Researcher: The target is a HAD family hydrolase from Chloroflexota: MNIYFDCDYTLITWDGKLRPKVEDTFRKLKEDGHDIYVWSGVGIRWLEVRRHNLEQYVTDCFHKPLFDYERKMQEFGIDPRPDIIVDDYLEITRFFGGIRITPYVYEKLDDRDMDKVYQFISSVSSNQRPDFTLNS

The starting binder is a nanobody: QVQLVESGGGLVRTGGSLRLSCAASGSTENIFFMKWYRQAPGLQREWIATILLLGNVLYASSVEGRFTGSRENEETVYLYLNNLEPEDTAVYYCEVIDSETLEKYWGQGTQVTVSS

Predicted starting complex, target first:
Amino acid sequence: MNIYFDCDYTLITWDGKLRPKVEDTFRKLKEDGHDIYVWSGVGIRWLEVRRHNLEQYVTDCFHKPLFDYERKMQEFGIDPRPDIIVDDYLEITRFFGGIRITPYVYEKLDDRDMDKVYQFISSVSSNQRPDFTLNS
Amino acid sequence: QVQLVESGGGLVRTGGSLRLSCAASGSTENIFFMKWYRQAPGLQREWIATILLLGNVLYASSVEGRFTGSRENEETVYLYLNNLEPEDTAVYYCEVIDSETLEKYWGQGTQVTVSS
């Protein structure tokens, strides 16, 4: 799958500190055969990816569409299409499909939201044995 | 709460085809990915396919090329079962996960029986 991560408040704080478990999550997603992309409304964020030593996991970086998603995807040359979005902004996750993450504005070393992200992504194509229930 | 209803199962001969459907209802605003599983008697559930929100489909290697998933809308998906074999005999289920709560929901399933 092609997995797109927002940069600010998803991967890093307002001042550029890395969210806990990002590298571990990226490593596991790559081991599972996914491609990882980083996009941002600010611009192409390769500098931030390299600053945190994540470039080995990231396939490409793009400018993120903030509205008119289909047209902006073409305008910005974004290919491949997102399969899953990880973002703190709900609207984009509902448009492409994905998971909303709690905004990571200030450093919180006990944050574990990346574990939820990995669990969710793994459940999309995993051959895991879910509990059998007739209703929830 | 989310309710799922599978339909379209039945009895078919080897080499036959069926179309299964899954319809979700209730609180579906955070349901983006719809999965197909099957379970044969005495076996564990097997993942078959995942239909993504914007129409891309992931397949298990066991069914790739024979089965085709499609999405009608945000709440309804299909699974086209082609070139059916007796080994495809199972109850077929759809599953969703709510992306905010991580709660999983399953339907009652639809029986597919493939005769020789």

Where do they meet?

Modeller: All structures and outcomes here are computed, and none is measured. Numbering runs sequentially along each chain, without an antibody scheme. The target offers hydrophobic I84, F96, F120 and V124, backbone at G97 and G98, and charged D83, R94 and R100. All three nanobody CDR loops take part.

Researcher: What does K35H do in the binder's CDR1?

Modeller: It ranks far worse than the start. Histidine still touches target V124 but loses lysine's hydrogen bond to the target's S123 backbone, probably for lack of reach.

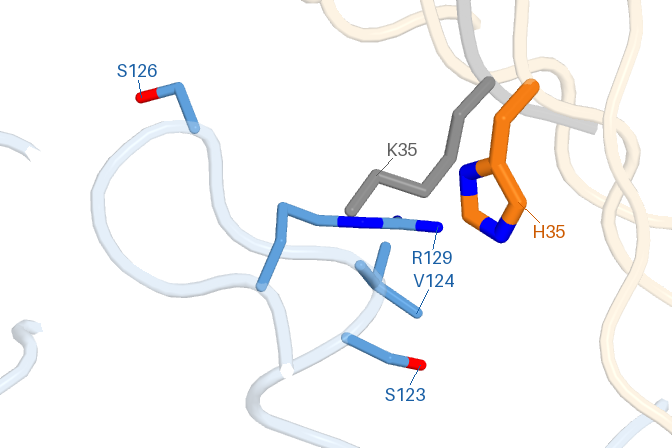
K35H near target S123 and V124, with the old side chain gray, the new one orange and target residues blue. Dashes in these pictures mark polar contacts in a single prediction; the discussion ignores those that don't recur across predictions.

Researcher: And F32N with L53R?

Modeller: The ranking is essentially unchanged, so the start stays. N32 gives up contact with target R94 and bonds to the G98 backbone, while R53 bonds to the target's R94 backbone. Contacts lost by binder F33 and S99 may offset those gains.

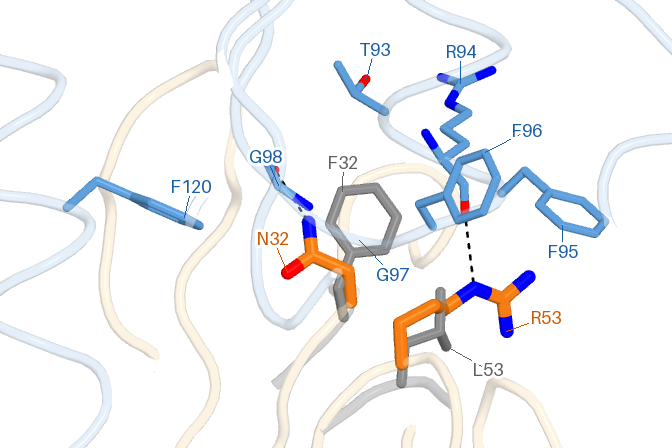
F32N and L53R beside target R94, F96, G97 and G98.

Researcher: What about N30R, L54V and Y105Q?

Modeller: The calculation strongly disfavors them. Position 30 loses its hydrogen bond to target R94, position 54 moves from target F96 to R81, and the pose shifts. Binder 105 has no stable contact either way. No single substitution can be blamed.

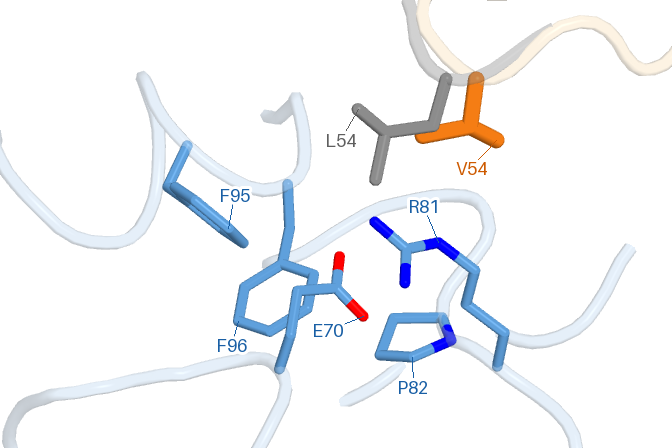
L54V near target R81 and F96.

Researcher: How do F32L, L58E and E95R fare?

Modeller: They underperform badly in silico. Binder F32 originally lies against target R94, G97 and G98, and L58 against target M1. The mutant cannot be placed reliably, so contacts cannot explain the result.

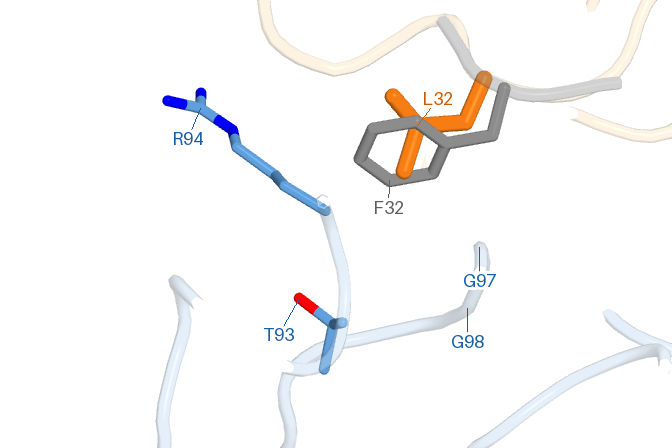
F32L near target R94, G97 and G98.

Researcher: N56K, S99V and E100Y?

Modeller: This mutant ranks far worse. K56 forms a salt bridge with target D83, but V99 lacks the hydroxyl to bond to the target's G98 backbone, and Y100 loses the salt bridge to target R100. Those polar losses in CDR3 may outweigh the gain.

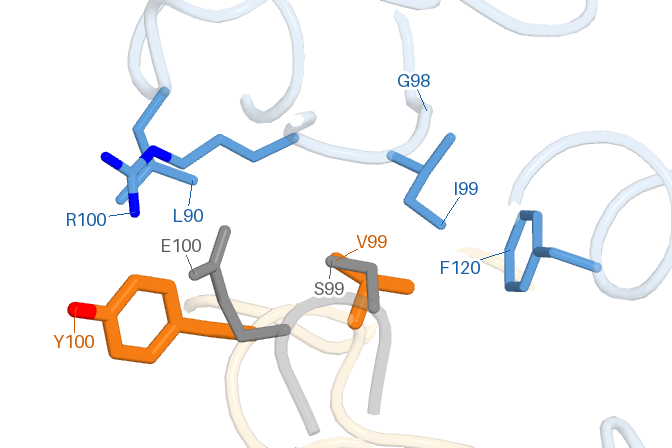
S99V and E100Y near target G98, R100 and F120.

Researcher: What happens with F33T and Y105N?

Modeller: They rank worse. Binder F33 spans target I84, G97, F120 and V124, whereas threonine reaches only V124, and the pose shifts. Binder 105 still makes no lasting contact, so the missing ring is the likelier cause.

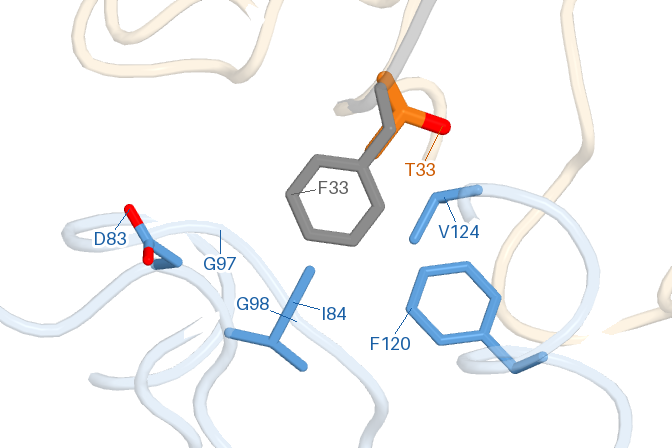
F33T among target I84, F120 and V124.

Researcher: And N30A with I97L?

Modeller: The pair underperforms in silico. Alanine cannot keep asparagine's hydrogen bond to target R94. L97 still meets target F120, but binder E100 loses packing against target R100. Either substitution could contribute.

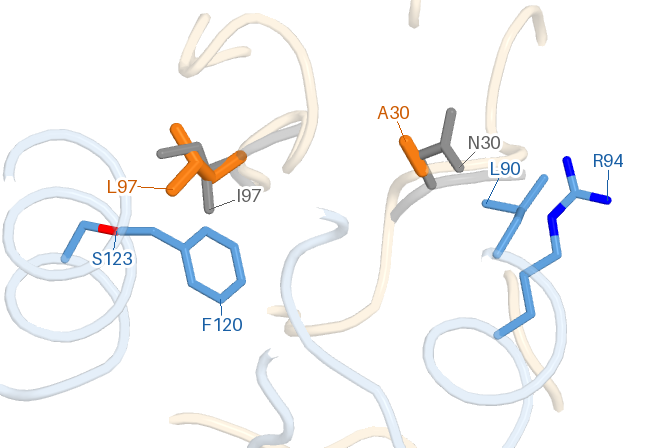
I97L and N30A near target F120 and R94.

Researcher: What of F32L, L54N and N56H?

Modeller: They are disfavored by the calculation. N54 trades target F96 for hydrogen bonds to D83 and the P82 backbone, H56 keeps the bond to target D83, and L32 exchanges target R94 for F120. The pose shifts and binder F33 leaves target I84 and G97, which may cost more than the new bonds return.

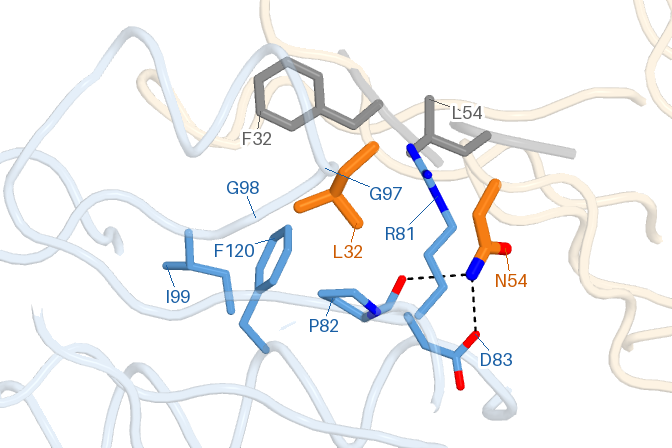
F32L and L54N near target P82, D83, G98 and F120.

Researcher: What does K104F do in CDR3?

Modeller: It ranks better and becomes the running best. Lysine only grazes target S123, while phenylalanine rests against target R129, P130 and F132. Binder R45 and E95 also gain contacts with target N127 and R129. The ring plausibly extends the interface by covering proline and aromatic surface.

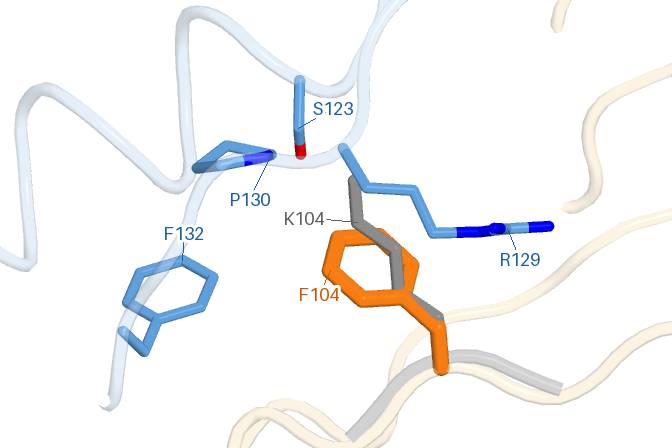
K104F near target S123, R129, P130 and F132.

Researcher: On that background, F32A and L54F?

Modeller: They outperform it in silico, and both carry forward. A32 retains only target G97 of its former partners, but F54 spreads from target F96 onto R81 and F95. The broader CDR2 packing may help, as may reduced bulk at 32.

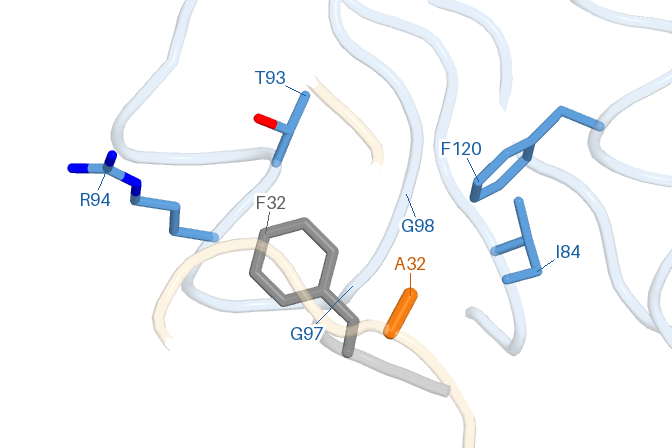
F32A near target R94, G97 and G98.

Researcher: How about L52W, F54I and N56R, all in CDR2?

Modeller: They rank far worse than the running best. The replaced residues contact target M1, R81, D83, F95 and F96. Crowding by tryptophan and arginine is conceivable, but the mutant's position is too uncertain to tell.

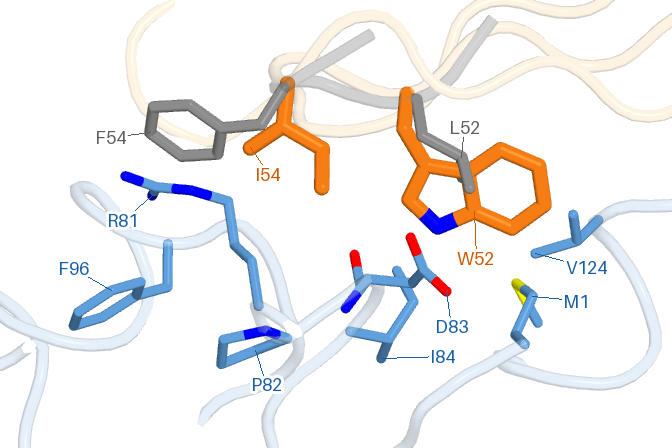
L52W and F54I laid onto the earlier design's pose, near target M1, R81, D83 and F96.

Researcher: And F33H alone?

Modeller: It is heavily disfavored by the calculation. Histidine keeps target F120 and V124 but loses I84, and binder E29 loses its salt bridge to target R94. This hydrophobic patch seems poorly suited to a smaller, more polar ring.

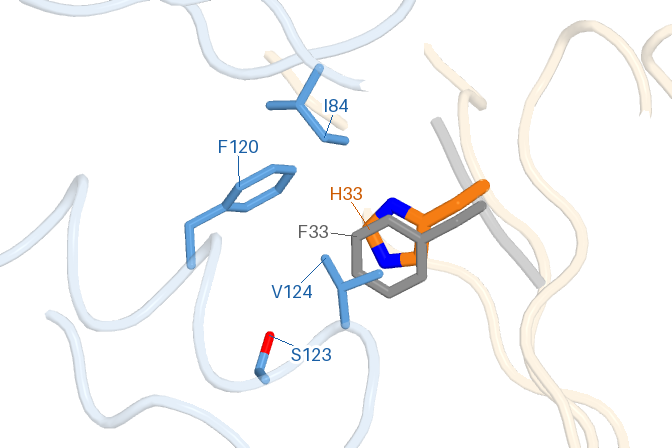
F33H among target I84, F120 and V124.

Researcher: L53M?

Modeller: It underperforms by a wide margin. Leucine only brushes target R94 through G97, and methionine settles on F96. Elsewhere, binder E29 loses its salt bridge to target R94, and binder E100 its packing on target R100. The local contacts do not explain so large a drop.

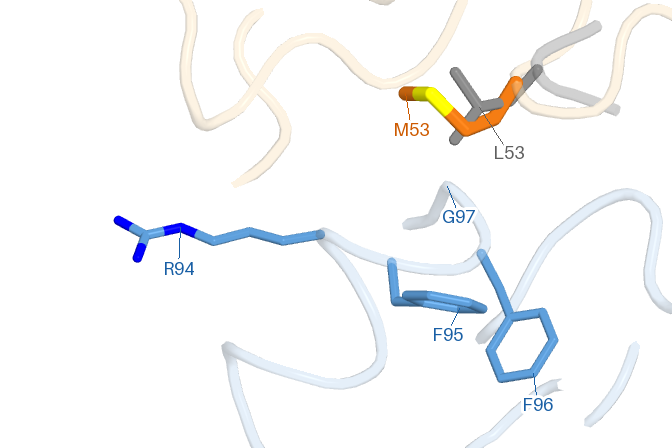
L53M beside target R94, F95, F96 and G97.

Researcher: What about L52F, L53R and F54S?

Modeller: Together they rank better, giving a new running best. F52 keeps target M1 and D83 and adds hydrophobic I84 and V124. R53 bonds to the target's R94 backbone and lies along F96 and G97. S54 gives up target F95 and F96 for a hydrogen bond to D83. The credit belongs to the set, since L53R with F32N brings no gain.

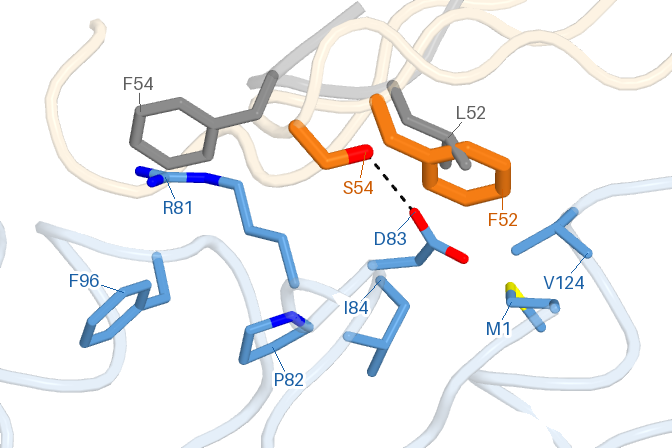
L52F and F54S near target M1, R81, D83, I84 and V124.

Researcher: Then F33Y with I97F?

Modeller: That mutant ranks far worse. Y33 gains a hydrogen bond to target S123 but loses I84, as threonine and histidine do. F97 touches the same target F120 and F132 as isoleucine. The lost I84 contact is a recurring suspect, though bulk at 97 may also matter.

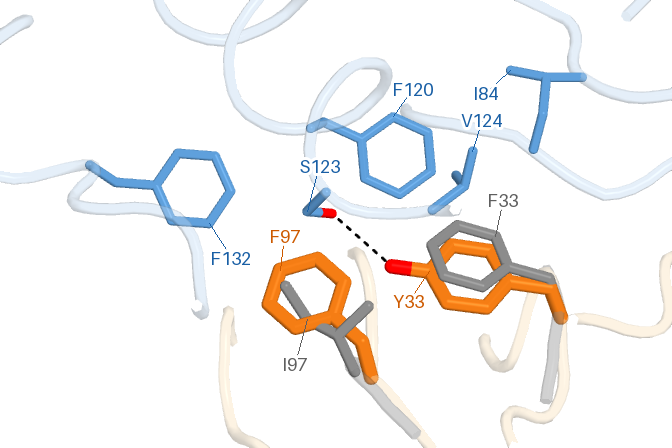
F33Y and I97F near target I84, F120, S123 and F132.

Researcher: And A32N, S54N and F104Y?

Modeller: The calculation disfavors them sharply. N32 and N54 add backbone hydrogen bonds to target G98 and P82, and Y104 keeps phenylalanine's partners. However, binder E29 loses its salt bridge to target R94, and binder R45 and W47 lose packing on target R129 and N127. These indirect losses may account for the decline.

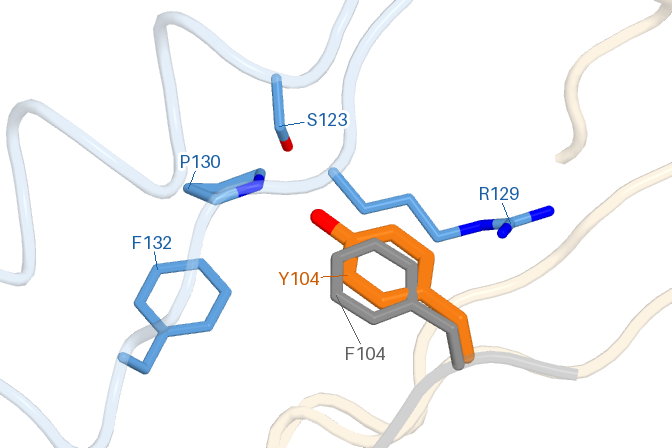
F104Y near target R129, P130 and F132.

Researcher: Which design is best overall?

Modeller: The one carrying F32A, L52F, L53R, L54S and K104F relative to the start. It ranks far better than the start, with a confidently predicted interface: QVQLVESGGGLVRTGGSLRLSCAASGSTENIAFMKWYRQAPGLQREWIATIFRSGNVLYASSVEGRFTGSRENEETVYLYLNNLEPEDTAVYYCEVIDSETLEFYWGQGTQVTVSS

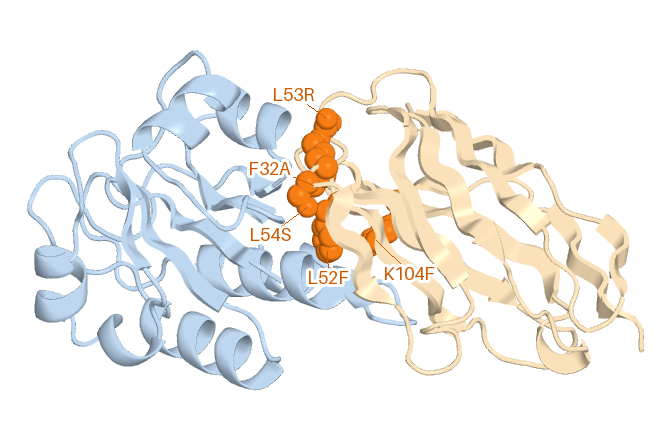
The final complex, with the target pale blue, the binder pale orange and side chains that differ from the start as orange spheres.

Researcher: So what does this target want from a binder?

Modeller: The predictions favor phenylalanine at binder 33, against target I84, F120 and V124, and at 104, against target R129, P130 and F132. They also favor lysine at 35, reaching the target backbone. Single substitutions support all three.

As combinations, they favor a small residue at binder 32 and a CDR2 with phenylalanine at 52, arginine at 53 and serine at 54. The best design also keeps binder I97 on target F120, and polar partners around the hydrophobic center: E29 and N30 for target R94, N56 for target D83, S99 for target G98 and E100 for target R100.

The predictions argue against smaller or more polar residues at binder 33, histidine at 35 and methionine at 53. They also caution against judging a substitution by its new hydrogen bond, because several mutants gain one, lose contacts elsewhere and rank worse.